Client: What surface does this minibinder cover on its target, a PfkB family carbohydrate kinase from Streptococcus?

Target: MSKIVVVGSISMDLVMRTKRIPEGGETIFGDSFNIVPGGKGANQAVAIGRLSSVEDNIYIFGNVGEDIFSADLLSNLQNNDISTAYVGTVPQSTGVAQITLYGGDNRIIYYPGANREFN

Starting binder: SSLIRIYFTNAFTGKYFALEIDTENGELRALKSSEDDNLSNEIIKEIFKELKKAVSGDEELYEIVQVVKKAVKKIGFEFTDPIIRA

The two are predicted to dock like this:
Amino acid sequence: MSKIVVVGSISMDLVMRTKRIPEGGETIFGDSFNIVPGGKGANQAVAIGRLSSVEDNIYIFGNVGEDIFSADLLSNLQNNDISTAYVGTVPQSTGVAQITLYGGDNRIIYYPGANREFN
Amino acid sequence: SSLIRIYFTNAFTGKYFALEIDTENGELRALKSSEDDNLSNEIIKEIFKELKKAVSGDEELYEIVQVVKKAVKKIGFEFTDPIIRA
Repeated sequence: MSKIVVVGSISMDLVMRTKRIPEGGETIFGDSFNIVPGGKGANQAVAIGRLSSVEDNIYIFGNVGEDIFSADLLSNLQNNDISTAYVGTVPQSTGVAQITLYGGDNRIIYYPGANREFN
Repeated sequence: SSLIRIYFTNAFTGKYFALEIDTENGELRALKSSEDDNLSNEIIKEIFKELKKAVSGDEELYEIVQVVKKAVKKIGFEFTDPIIRA
């Protein structure tokens, strides 16, 4: 049995699909919108868990905010057998990646939020 | 358990470092690194130095991780804040 620790980010991906990027002042309709657990720390921890022995204990060190995203992010980690014992909840927004997908391309706006705090 | 594996990654730079600590025999080794061998060895040496100062017995996981984070930060390398560049 070993302990595996990942130190990294925990965030939510807000994924909008569109045909194109709107011009300034323009409103267009998106084709779909999905909210998906993300963050390089969290994704790495999940990936390691899938390759690890059931006897290994996997921990993530990171932060989430005090909002509706934090519960979903913690549940996702727990459902992947990753301990959240060392995930802090801080008075910041949970980190968010705003992702626009269009024509095989993307644009990303990242708000670090709670990930600014070092746990 | 005697093995602790710690993974750092920086979201913006893509740099990473991972190490293994064997708490029963006091050995450290690099597992993965985006850096060359010389810098990776310097990181391991600094971590070992800081753990020798702090470790007196059965340290809890949190304390071991904080010592490692302090050592990485002291080197001033990109790993000291694996999360945030806005």

Consultant: It covers the target's first strand and neighboring helices and loops. The binder's first strand pairs with target K3, V5 and V7 through backbone hydrogen bonds, while its second helix rests against target V5, Y59, F61 and Y86. All structures and outcomes here are computed, not measured. Residues are the binder's unless I call them the target's.

Client: What does S2N+R5K+A11G do?

Consultant: S2 grazes target M1, R5 pairs with the target strand, and A11 touches target K40. Predicted binding is about unchanged, so the start stays. K5 keeps the pairing, which uses only backbone atoms.

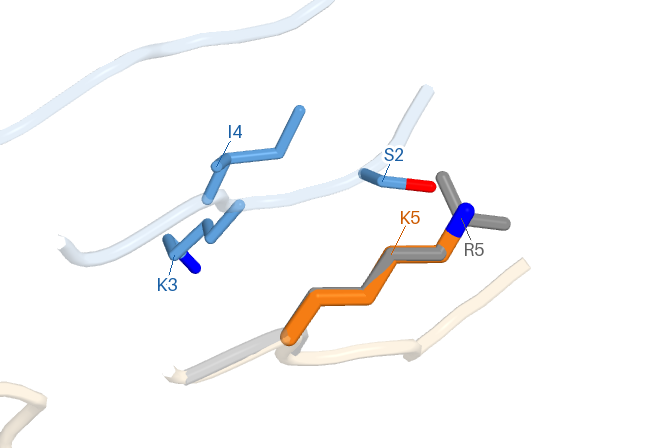
R5K near target S2, K3 and I4, with the old side chain gray, the new orange and target residues blue. Throughout, dashed lines are the polar contacts of just the one model drawn; the description keeps to bonds found in a majority of the models.

Client: And Y62H+V65Y+I84Y?

Consultant: Y62 contacts target F61 and Y86, V65 target V5 and F61, and I84 target P112. This candidate is predicted to bind far worse, with no reliable placement. Tyrosine may overcrowd position 65, though the substitutions cannot be separated.

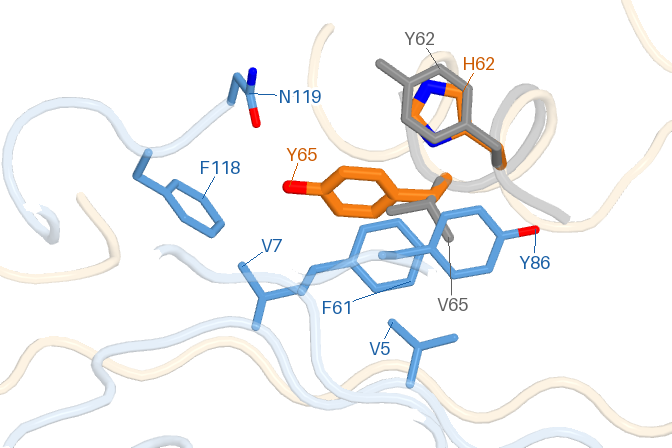
V65Y and Y62H near target V5, F61 and Y86.

Client: What about F8D+D81N?

Consultant: F8 lies against target V7, while loop residue D81 has no lasting contact. Predicted binding is much worse and the arrangement uncertain. A charge beside the target's valine is probably costly.

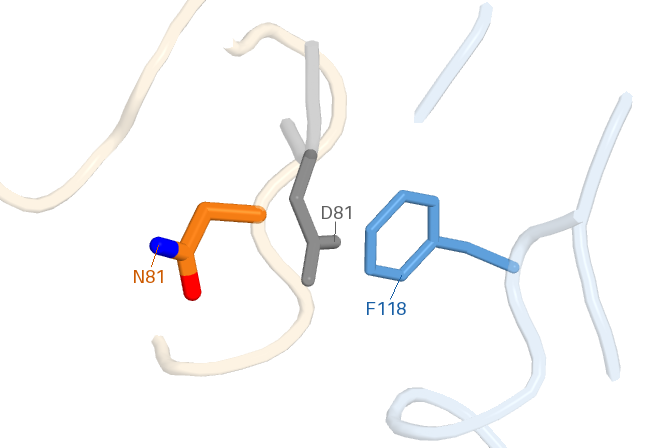
D81N with target F118.

Client: How does R5K+T9V fare?

Consultant: R5 pairs with the target strand, and T9 touches target K40. Modelled binding is similar, so neither is kept. V9 bonds to target V7's backbone and meets target K40, G41 and Q44; valine's threonine-like shape may explain the tolerance.

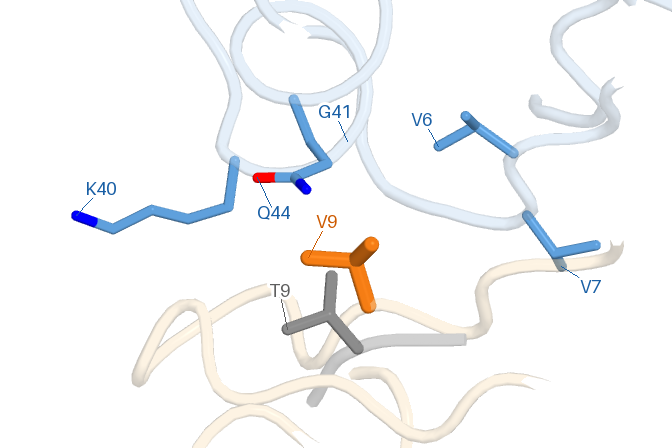
T9V near target V7, K40, G41 and Q44.

Client: And R5K+Y7F?

Consultant: Both residues pair with the target strand, and Y7 also covers target I4, V6 and I48. The prediction hardly moves, leaving the start in place. F7 keeps those contacts, suggesting the hydroxyl matters little in this design.

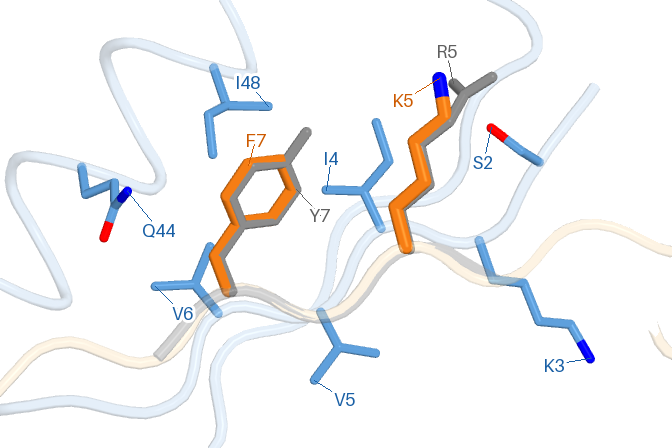
Y7F and R5K near target K3, I4, V6 and I48.

Client: What happens with S1Q+L3Q+Y7I?

Consultant: S1 touches target M1, L3 pairs with target K3, and Y7 covers that same hydrophobic patch. The candidate is predicted to bind much worse. I7 keeps the backbone bonds but loses the packing, so isoleucine may lack the ring's reach. K69 also loses its bond to target N119.

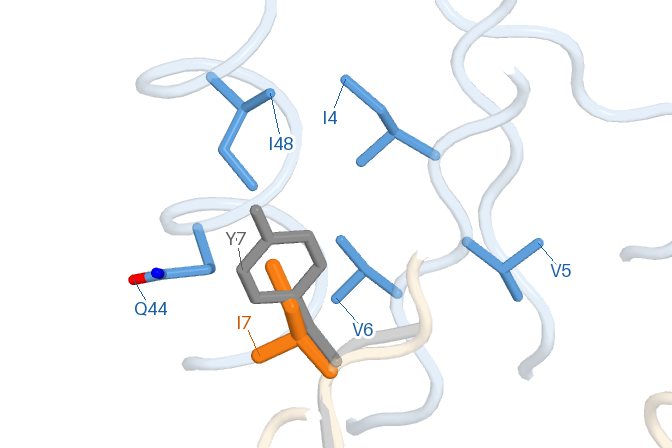
Y7I near target I4, V6 and I48.

Client: And L3R+R5Y+F8H?

Consultant: L3 and R5 pair with the target strand, and F8 meets target V7. Expected binding is far worse. Y5 adds packing against target S2 and I4, and H8 bonds to target V7's backbone, but Y7 loses target V6. The additions may not repay making position 8 more polar.

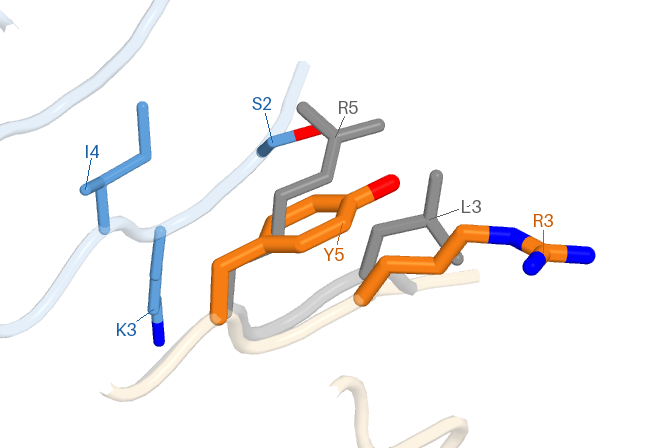
R5Y and L3R near target S2, K3 and I4.

Client: What about S2F+I6R?

Consultant: S2 brushes target M1, and I6 rests on target V5. Binding is predicted to be far worse, and no dependable complex emerges. Arginine plausibly disrupts a hydrophobic contact by burying charge.

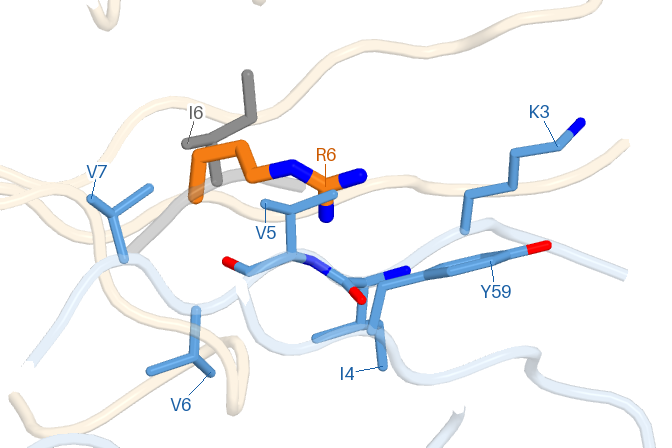
I6R laid onto the earlier design's pose, near target V5 and Y59.

Client: And L3V+I6D+Y62F?

Consultant: L3 pairs with target K3, I6 touches target V5, and Y62 meets target F61 and Y86. This too is predicted to bind much worse, with its placement unresolved. Charge at position 6 is again a suspect, though never isolated.

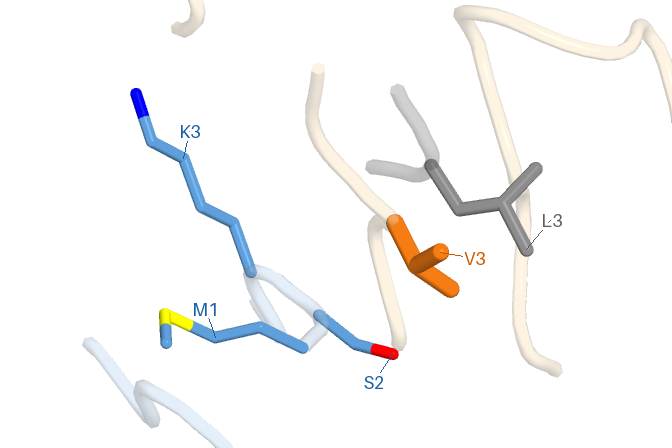
L3V near target M1, S2 and K3.

Client: How about I4V+F12I+I83K?

Consultant: I4 grazes target K3 and V5, loop residue F12 touches target Y110, and I83 has no stable contact. The candidate is predicted to bind better and becomes the best design so far. V4 packs against target K3, I12 retains target Y110, and Y7 and T9 gain target Q44, T9 with a hydrogen bond. Smaller side chains may let the strand settle, but no single substitution earns the credit.

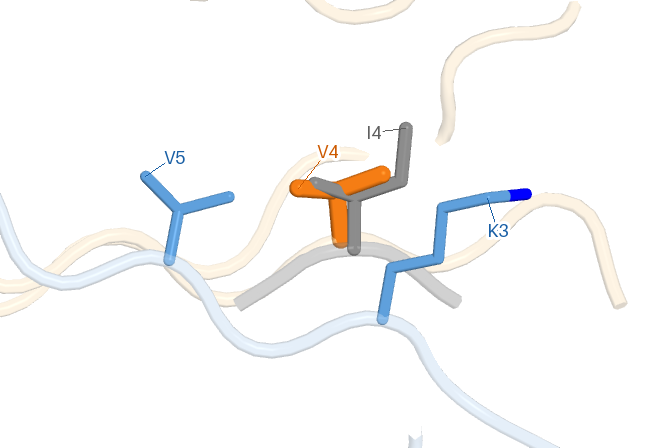
I4V near target K3 and V5.

Client: What does E60D+T80W do to that design?

Consultant: Both sit in loops; E60 has no persistent contact, and T80 touches target N115. Predicted binding is better, so both carry forward. W80 spreads across target Y110, P112, N115, R116 and F118. Its broad ring is the likelier contributor, since D60 remains unengaged.

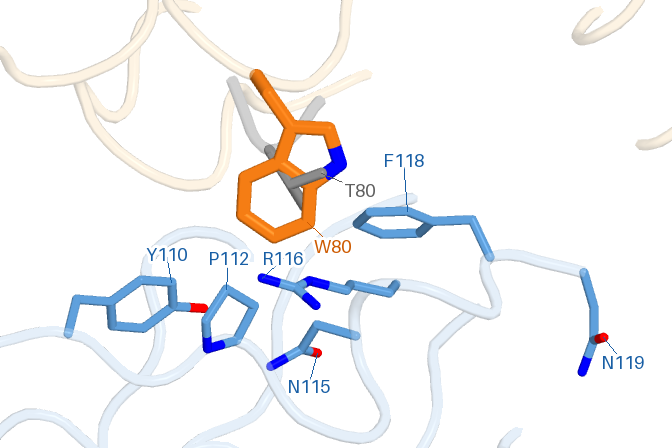
T80W near target Y110, P112, N115, R116 and F118.

Client: And S1F+F8E?

Consultant: S1 now only skims target M1, while F8 still meets target V7. The candidate is expected to bind far worse and has no trustworthy placement. As with aspartate, charge at position 8 probably suits this nonpolar site poorly.

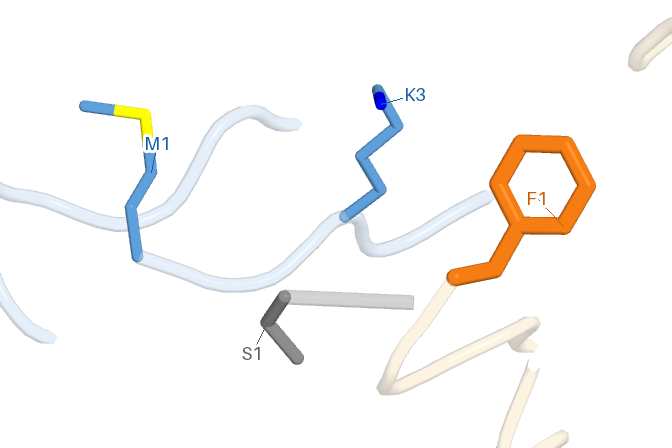
S1F laid onto the earlier design's pose, near target M1 and K3.

Client: What about Y7M+F8T+I12V?

Consultant: Y7 covers target I4, V6, Q44 and I48, F8 target V7, and I12 target Y110. Modelled binding is much worse. M7 packs only against target I48, and V12 loses target Y110. T8 gains a bond to target V7's backbone, apparently too little to offset the lost packing.

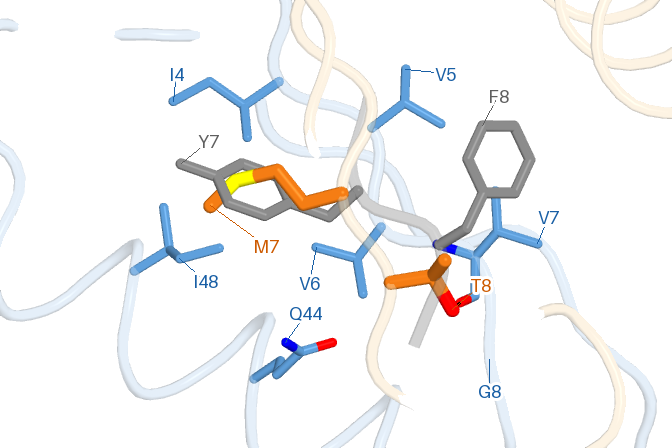
Y7M and F8T near target I4, V6, V7 and I48.

Client: And A11E+T13E?

Consultant: In their loop, A11 lightly touches target S9, K40 and Y110, and T13 grazes target K40. The pair is predicted to bind far worse. E11 hydrogen-bonds to target S9 and K40, yet Y7's packing and T9's bond with target Q44 disappear. The new contacts may come at the strand's expense.

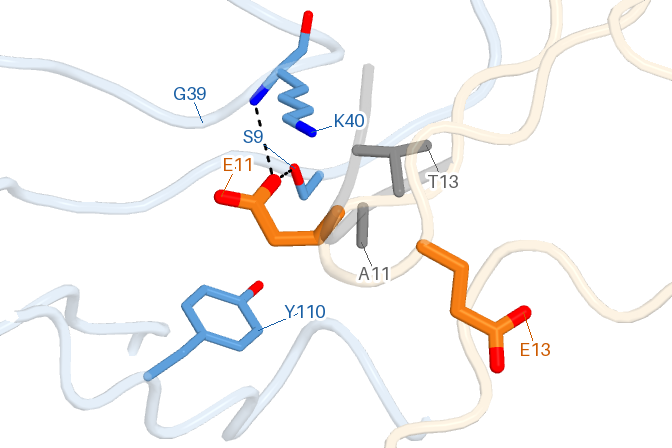
A11E and T13E near target S9, K40 and Y110.

Client: How does R5K+E50I fare?

Consultant: R5 pairs with target K3 and V5; E50, in the first helix, has no regular target partner. This candidate is predicted to bind better and becomes the best design so far. K5 keeps the pairing and I50 gains no partner, so the contacts do not explain the improvement.

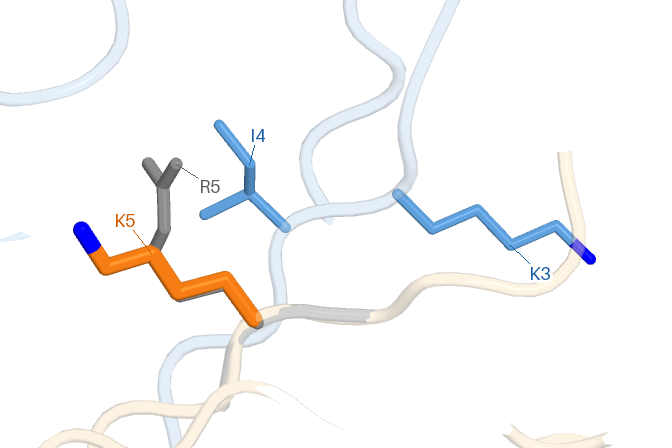
R5K near target K3 and I4.

Client: And Y7F+A11G?

Consultant: Y7 covers target I4, V6, Q44 and I48, and A11 brushes target S9, K40 and Y110. Predicted binding is much worse. Those contacts persist and offer no explanation. Each substitution appeared in a roughly neutral candidate earlier, so their combination or the changed background may matter.

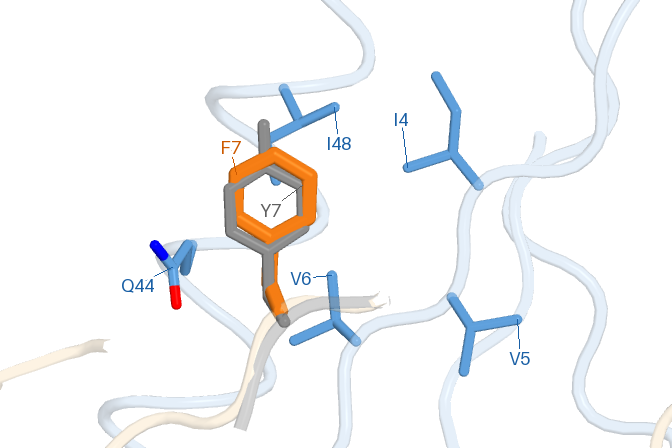
Y7F near target I4, V6, Q44 and I48.

Client: Which design is best overall?

Consultant: The one carrying I4V+R5K+F12I+E50I+E60D+T80W+I83K. It is predicted to bind far better than the start, with a confidently modelled interface.

Its sequence: SSLVKIYFTNAITGKYFALEIDTENGELRALKSSEDDNLSNEIIKEIFKILKKAVSGDEDLYEIVQVVKKAVKKIGFEFWDPKIRA

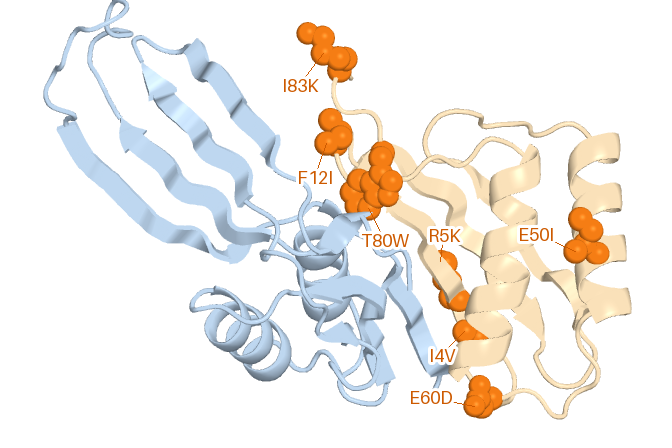
The final complex, with the target pale blue, the binder pale orange and side chains that differ from the start as orange spheres.

Client: What does this target want from a binder?

Consultant: The predictions favor a strand that pairs with target K3, V5 and V7 and carries hydrophobic side chains: I6 against target V5, F8 against target V7, and an aromatic ring at position 7, most safely tyrosine, over target I4, V6 and I48. T9 adds a hydrogen bond to target Q44, and I12 covers target Y110.

Around that strand, they favor keeping L61, Y62 and compact V65 against the target's V5, F61 and Y86 patch, with K69 bonding to the backbone of target F118 and N119. Aromatic loop residues complete the interface, F79 against target V7 and F118, and W80 against target N115 and R116.

Though drawn from combined substitutions, the predictions argue against charge at position 6, polar or charged residues at 8, losing the ring at 7, bulk at 65, and paired glutamates at 11 and 13. They favor preserving the strand's packing over trading it for extra hydrogen bonds.